User: The target is a DUF982 domain-containing protein from Afipia, possibly a single domain of it.

Target sequence: MPWNSRFIKPIVPAKGRPIATLKDALDYISALPPSEQSAITQEIADAVEMAARGSGPLRPTEACMVRLVHGPIAIADEAPAEQPVTVRRGRPS

Starting antibody Fv, numbered sequentially along each chain (H: heavy, L: light, target residues unprefixed): VH: QVQLVQSGAEVKKPGASVKLSCKASGYTSVLDLINWVRQAPGQGLEWIGRILMFTGKPSYAQKFQGRATLTADESTSTAYMELSSLRSEDTAVYFCARNYIHGEYTYLLYWGQGTLVTVSS VL: DIQMTQSPSSLSASVGDRVTITCRASQSISSFLNWYQQKPGKAPKLLIYAASSLQSGVPSRFSGSGSGTDFTLTISSLQPEDFATYYCQQNLDLPLTFGQGTKVEIK

Co-folded model of the target and the binder:
């Protein structure tokens, strides 16, 4: 089933269940309080739905969910690169 | 240093169209939105719309709906904005700017250098 | 559309002054507000996101406060490089909208 499509690696939020599927991703977004929902959360939810319908790509959608859940990684040191957050292998806190 | 490189200045007549480009240098796993913001001479900032690069899905301010067309070529990390039926009021510097996603918050962290479009009769 | 209104439209200040710029939203935007600095001929530069979070590399003399409809950008001790135009911008809903700008000029 398209909604059961799995991420390569479950996304683990600070609170709540791991997000392993497109269904889990939409459930996470839908559970956000209204004060934390904005245009970007709706745009990501739309991307999740497009992926579930087979009309959008899974892997880029997974990466958007990582950024939504983790935000800019709260890394003690600042990366010198000017790219959006790139999760470094083995970055400790 | 700016990581978004925009196409060069344009001079157009009323009624023409213009197509501007915005290329992200050092292509990476950027799955953020590319926004287009313009600034008329001596005026403030006006949001035109944005596009999610990997879906190609655009959103527009209603003022530009039907005149602006946002497209994306993910393979070249390039976003495009076409503005049709140009008027003298469309004379402005056009910026592209990349959303940086921070949970449910976003902000325009990386900006292109701007492209001047002059519409004169 | 959510209208953003800045006050004042311009101000004159001396180096070392405390500067306060206000921004009001036409409806509650929670903390979905950003502040940008723009110098002539340059692209805007992000200073503050989420109403009060200081962007990396921005001097600590800049601070933001507020929630809901009323927001404030404060420069605790104005420096020569701070003479610029400042914009608030709401990020709750599309279309994204900016305040009209506040020009900070040398006295």
């Amino acid at each position: 089933m398209p909604w059961n499509s799995r991420f390569i690696k479950p996304i683990v939020p600070a609170k709540g269940r791991p997000i392993a599927t497109l269904k889990d991703a939409l459930d996470y977004i839908s559970a956000l309080p209204p004060s934390e929902q904005s245009a970007i959360t709706q745009e990501i939810a739309d991307a999740v739905e497009m992926a579930a319908r087979g009309s959008g790509p899974l892997r880029p959608t997974e990466a958007c969910m990582v950024r939504l859940v983790h935000g800019p990684i709260a890394i003690a040191d600042e990366a010198p690169a000017e790219q959006p957050v790139t999760v470094r292998r083995g970055r400790p806190s | 240093q700016v990581q978004l490189v925009q196409s060069g200045a344009e001079v157009k007549k009323p009624g023409a169209s213009v197509k501007l480009s915005c290329k992200a240098s050092g292509y990476t796993s950027v799955l953020d939105l590319i926004n287009w913001v313009r600034q008329a001479p001596g005026q403030g900032l006006e949001w035109i719309g944005r596009i999610l690069m990997f879906t190609g899905k655009p959103s527009y301010a209603q003022k530009f709906q039907g005149r602006a067309t946002l497209t994306a070529d993910e393979s070249t990390s390039t976003a495009y904005m076409e503005l049709s039926s140009l008027r003298s009021e469309d004379t402005a510097v056009y910026f592209c700017a990349r959303n940086y996603i921070h949970g449910e918050y976003t902000y325009l962290l990386y900006w292109g250098q701007g492209t001047l479009v002059t519409v004169s009769s | 559309d959510i209208q953003m209104t800045q006050s004042p439209s311009s101000l004159s200040a001396s180096v070392g002054d405390r500067v306060t710029i206000t921004c009001r939203a036409s409806q509650s935007i929670s903390s979905f507000l950003n502040w940008y600095q723009q110098k002539p001929g340059k692209a805007p530069k992000l200073l503050i996101y989420a109403a009060s979070s200081l962007q990396s590399g921005v001097p600590s003399r800049f601070s933001g406060s507020g929630s809901g409809t009323d927001f404030t950008l404060t420069i605790s001790s104005l420096q020569p490089e701070d003479f610029a135009t400042y914009y608030c911008q709401q990020n709750l809903d599309l279309p994204l909208t900016f305040g009209q700008g506040t020009k900070v000029e040398i006295k």

All structures and binding outcomes here are predictions, with no experimental measurements behind them.

In CDR-H2, H:F54 lies against A47, P57, P60, T61 and C64. What does H:F54→D do?

Expert: It is predicted to weaken binding, and the model cannot place the antibody reliably. A small, charged side chain is probably a poor replacement for a ring covering this largely nonpolar patch.

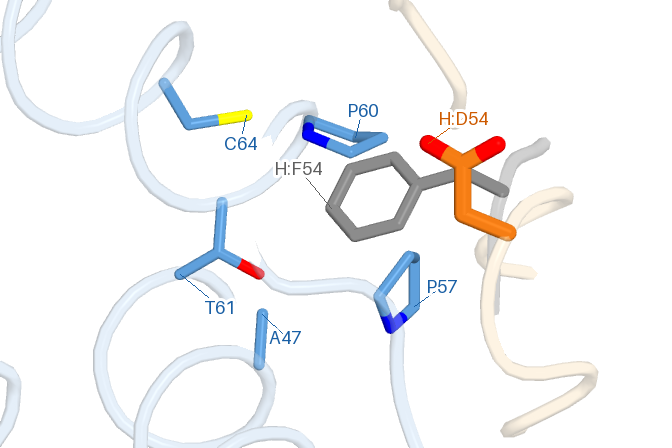
H:F54→D near A47, P57, P60, T61 and C64, with the old side chain gray, the new one orange and target residues blue. Throughout, dashed lines are the polar contacts of just the one model drawn; the text counts only contacts that most of the models share.

User: H:E104 in CDR-H3 touches the similarly charged E36, and its backbone hydrogen-bonds to S38. What about H:E104→S?

Expert: Predicted affinity rises sharply, making this the parent. The pose shifts, and serine keeps both contacts while adding a hydrogen bond to the E36 backbone. Relief of charge repulsion likely contributes.

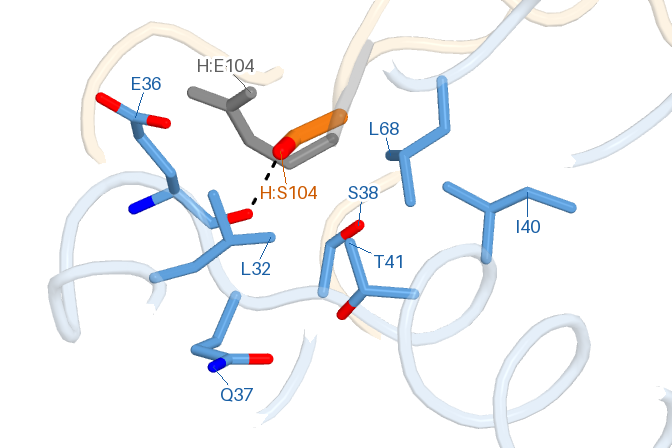
H:E104→S with E36, Q37 and S38.

User: Its neighbor H:G103 makes a backbone-to-backbone hydrogen bond with R67. How does H:G103→L fare?

Expert: It is a large predicted loss, with no dependable pose. The loop may need glycine's small size or unusual backbone angles to approach R67.

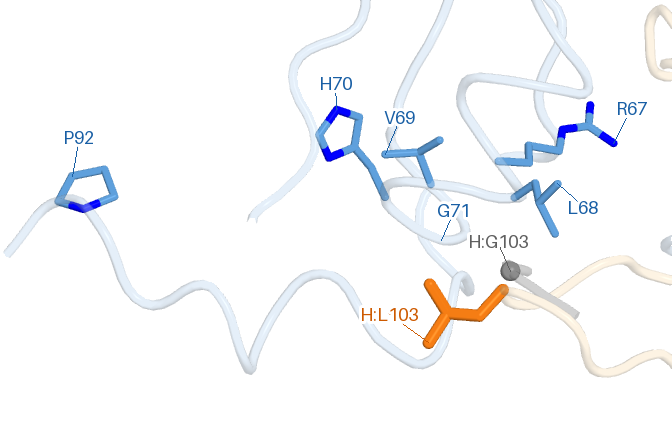
H:G103→L with R67, L68 and G71.

User: H:M53 in CDR-H2 has no consistent target contact. Does H:M53→A matter?

Expert: It is predicted to strengthen binding and is carried forward. Alanine makes no steady contact either, but H:T55 now reaches A47. Less bulk may let the loop settle differently.

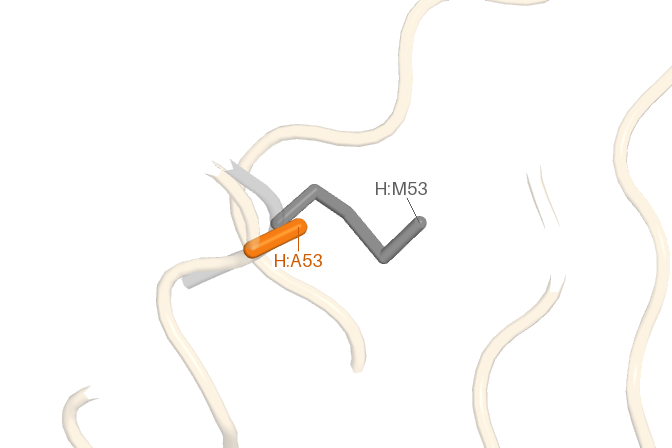
Close-up of H:M53→A, with no target residue near enough to draw.

User: H:F54 still covers its patch from A47 to C64. What happens with H:F54→P?

Expert: The variant is less likely to bind, by the model. Proline retains only P60 and C64. Together with aspartate, this suggests the site needs a broad side chain as well as a nonpolar one.

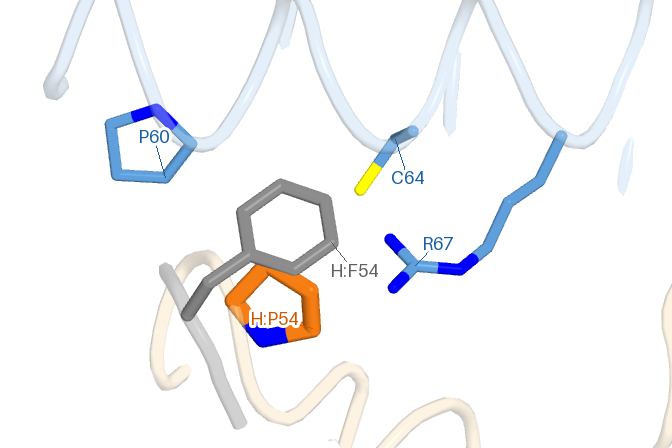
H:F54→P with P60, C64 and R67, the old binder overlaid on the new pose.

User: H:S59 in CDR-H2 just grazes E43. And H:S59→W?

Expert: Predicted affinity falls steeply. Tryptophan does rest against E43, but the pose moves and H:T55 loses A47. The large ring may disturb the fit around E43, the salt-bridge partner of H:R50.

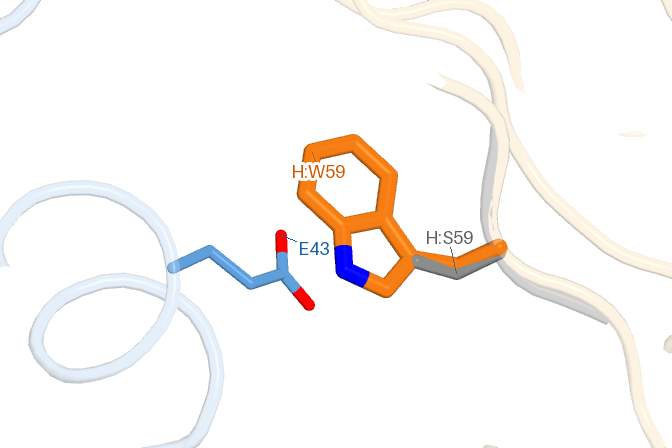
H:S59→W beside E43, the old binder overlaid on the new pose.

User: In CDR-L3, L:N91 lightly brushes S38. What comes of L:N91→R?

Expert: It is predicted to be severely damaging, and the binding pose becomes uncertain. So faint a contact explains little, though a long, charged side chain may simply not fit here.

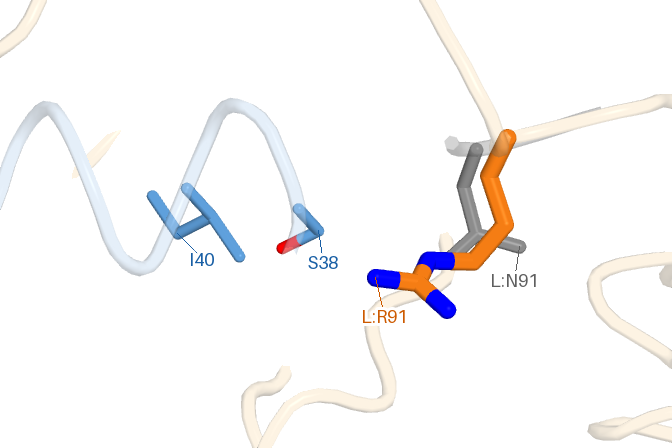
L:N91→R with S38 and I40.

User: L:L94, in the same loop, sits against A39. How about L:L94→K?

Expert: Predicted affinity is about level, so the parent stays. Lysine keeps A39 and adds a salt bridge to E43. The cost of stripping water from the charges may cancel the attraction.

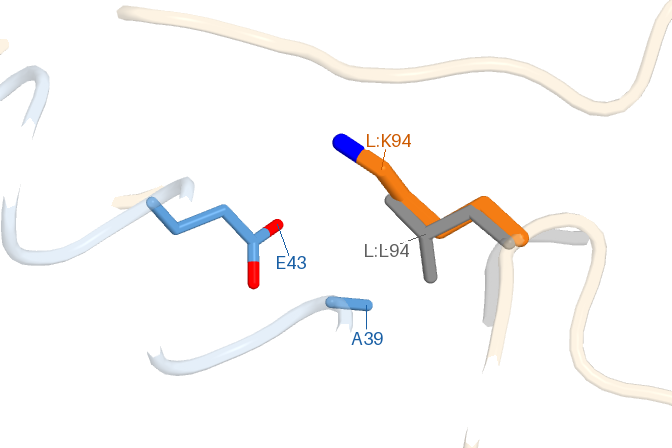
L:L94→K with A39 and E43, the old binder overlaid on the new pose.

User: H:K57 in CDR-H2 forms a salt bridge with D46. What does H:K57→F bring?

Expert: A predicted loss. The pose shifts and the ring leans on M50, a nonpolar contact that apparently cannot make up for the missing charge pair.

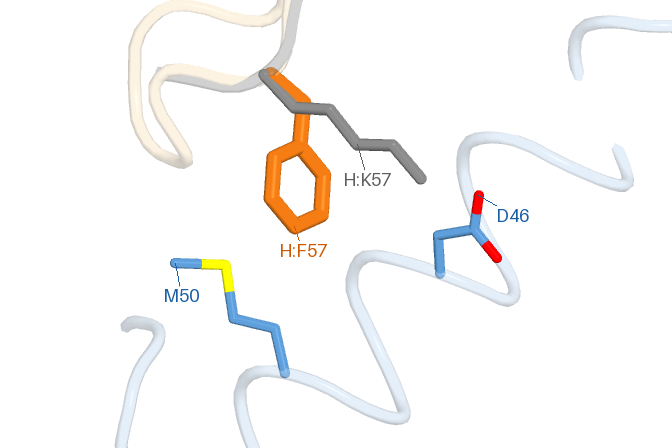
H:K57→F with D46 and M50, the old binder overlaid on the new pose.

User: H:I101 in CDR-H3 nestles against I40, I44 and R67. What is the effect of H:I101→V?

Expert: It is predicted to weaken binding. Valine, one carbon smaller, holds only I40, so isoleucine's extra reach seems necessary to fill the space between these helical residues.

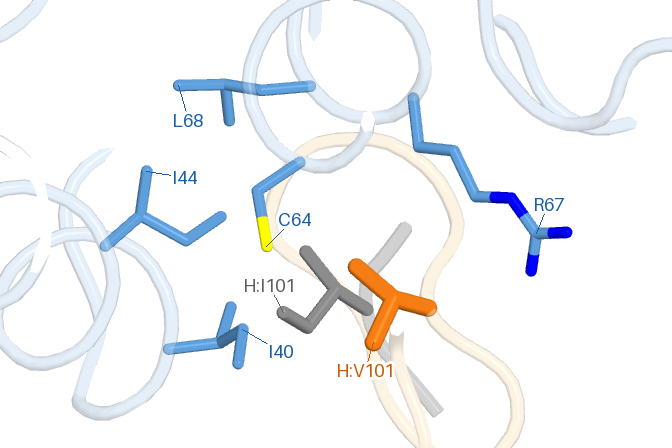
H:I101→V among I40, I44, C64 and R67.

User: Back at H:F54, with its contacts to A47, P57, P60, T61 and C64, what does H:F54→E do?

Expert: The variant is far less likely to bind, by the model, and has no trustworthy pose. Though longer than aspartate, glutamate presumably has the same problem: a charge where the patch favors a broad hydrophobic surface.

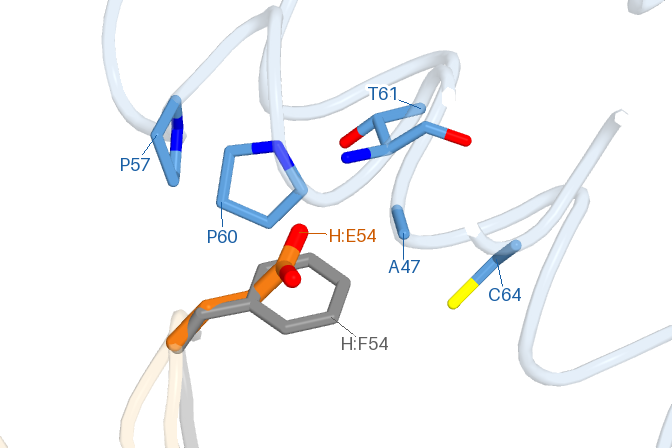
H:F54→E with A47, P57, P60, T61 and C64, the variant overlaid on the earlier design's pose.

User: H:L33 in CDR-H1 only skims I40 and E43. How does H:L33→F turn out?

Expert: It is a predicted gain and becomes the parent. Phenylalanine makes fuller contact with both, probably filling a gap. The pose shifts, and H:F54 and H:T55 both leave A47, so that contact looks dispensable.

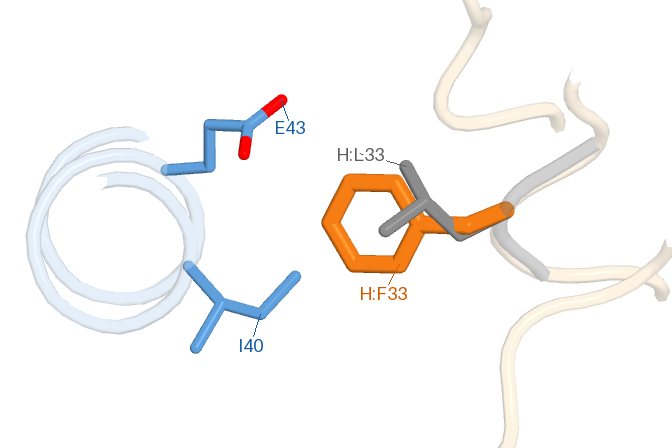
H:L33→F with I40 and E43, the old binder overlaid on the new pose.

User: In this parent, H:Y100 of CDR-H3 rests on I75. What about H:Y100→V?

Expert: It is predicted to be advantageous and is kept. Valine lies against P72 instead, and H:I101 regains an I44 contact absent from the parent. The smaller side chain may help the loop seat itself.

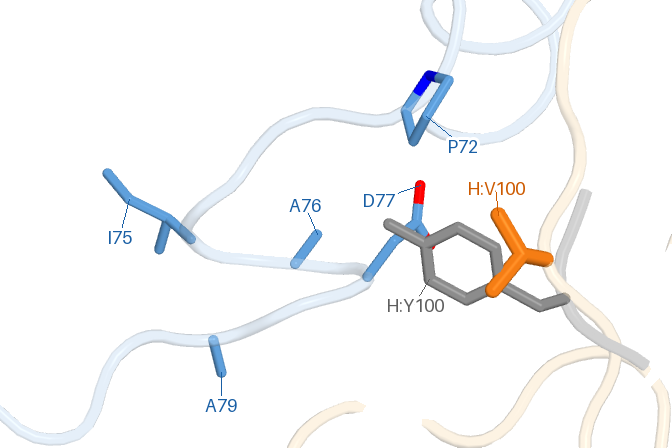
H:Y100→V with P72 and I75.

User: H:L52 in CDR-H2 has a marginal contact with A47. What does H:L52→I change?

Expert: Predicted affinity hardly moves, and the parent stands. Isoleucine brushes E43, while L:F32 picks up E36 and H:F54 loses T61. These small exchanges may balance out.

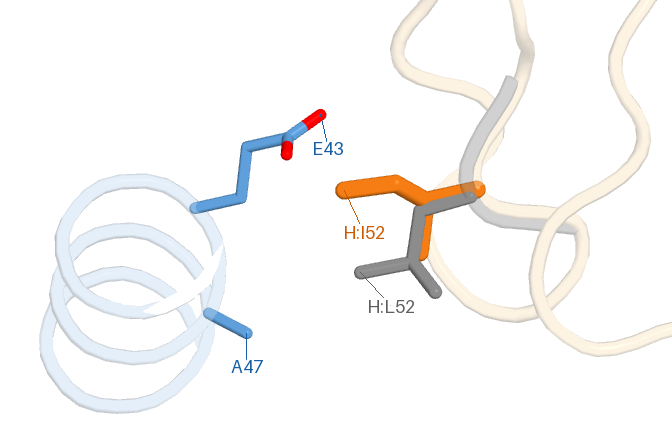
H:L52→I with E43 and A47.

User: H:Y27 in CDR-H1 is only just in reach of A81. And H:Y27→L?

Expert: It is predicted to be tolerated, without displacing the parent. Leucine has no lasting target contact, and H:V30 loses P60, suggesting that these peripheral contacts add little.

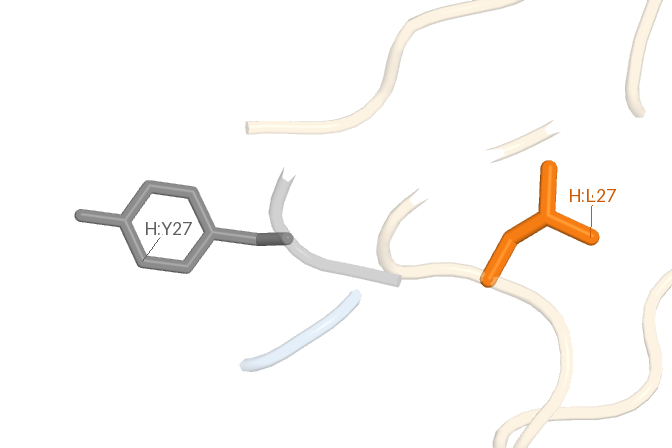
H:Y27→L, the old binder overlaid on the new pose, with no target residue near enough to draw.

User: H:S104 touches E36 and hydrogen-bonds to its backbone, while its own backbone bonds to S38. How does H:S104→N compare?

Expert: Predicted binding is essentially unchanged, so serine stays. Asparagine preserves all these interactions. Both residues are neutral hydrogen-bond donors, which likely suits this spot better than glutamate's charge.

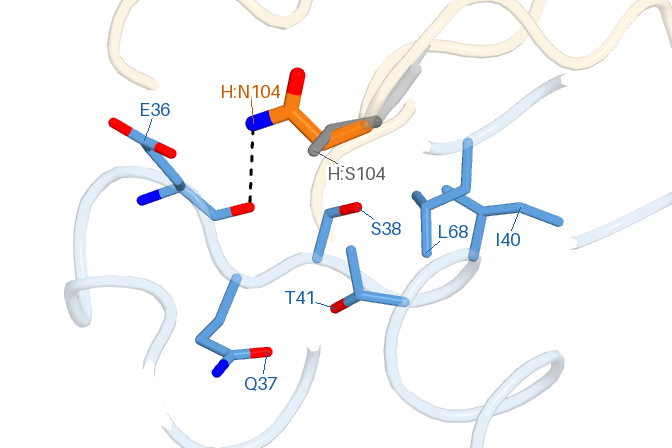
H:S104→N with E36, Q37 and S38.

User: L:D93 in CDR-L3 makes a glancing contact with A39. What follows from L:D93→R?

Expert: The substitution is predicted to be neutral and is not kept. Arginine also just grazes A39, so charge seems unimportant at this position.

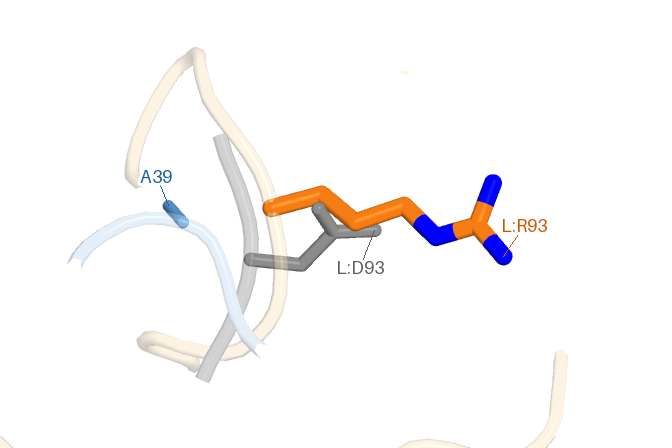
L:D93→R beside A39.

User: Which design is best overall, and what does this target want from a binder?

Expert: The best carries H:E104→S, H:M53→A, H:L33→F and H:Y100→V. It has a confidently modelled interface and is far more likely to bind than the starting antibody, by the model.

Final sequence: VH: QVQLVQSGAEVKKPGASVKLSCKASGYTSVLDFINWVRQAPGQGLEWIGRILAFTGKPSYAQKFQGRATLTADESTSTAYMELSSLRSEDTAVYFCARNVIHGSYTYLLYWGQGTLVTVSS VL: DIQMTQSPSSLSASVGDRVTITCRASQSISSFLNWYQQKPGKAPKLLIYAASSLQSGVPSRFSGSGSGTDFTLTISSLQPEDFATYYCQQNLDLPLTFGQGTKVEIK

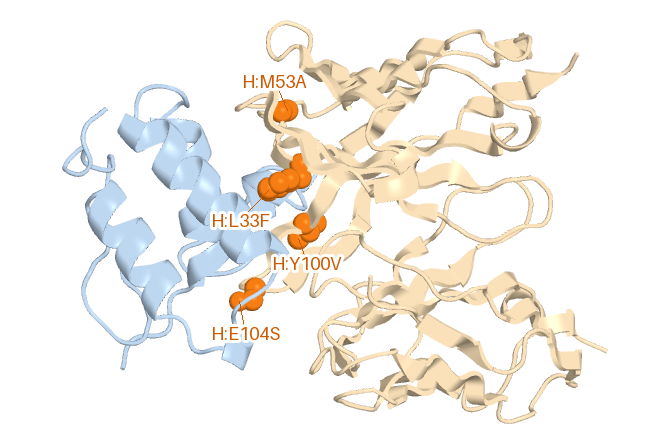
The final complex, with the target pale blue, the binder pale orange and side chains that differ from the start as orange spheres.

The predictions favor well-fitted hydrophobic side chains against the target's helices: a broad ring at H:F54 over P57, P60, T61 and C64, another at H:F33 against I40 and E43, and isoleucine's full length at H:I101 among I40, I44, C64 and R67. Smaller residues are preferred at H:A53 and at H:V100, beside P72.

Around these, they favor a neutral hydrogen-bond donor at H:S104 next to E36, glycine at H:G103 against the R67 backbone, and a positive charge at H:K57 facing D46. The H:R50 salt bridge to E43 and the L:L92 backbone bond to A39 also feature, though no round tests them.

The predictions argue against acids at H:F54 or H:S104, trimming H:F54 or H:I101, and bulky replacements at H:G103, H:S59 or L:N91. An added contact or salt bridge is not enough for a predicted gain: the side chain apparently has to suit both the space and the chemistry around it.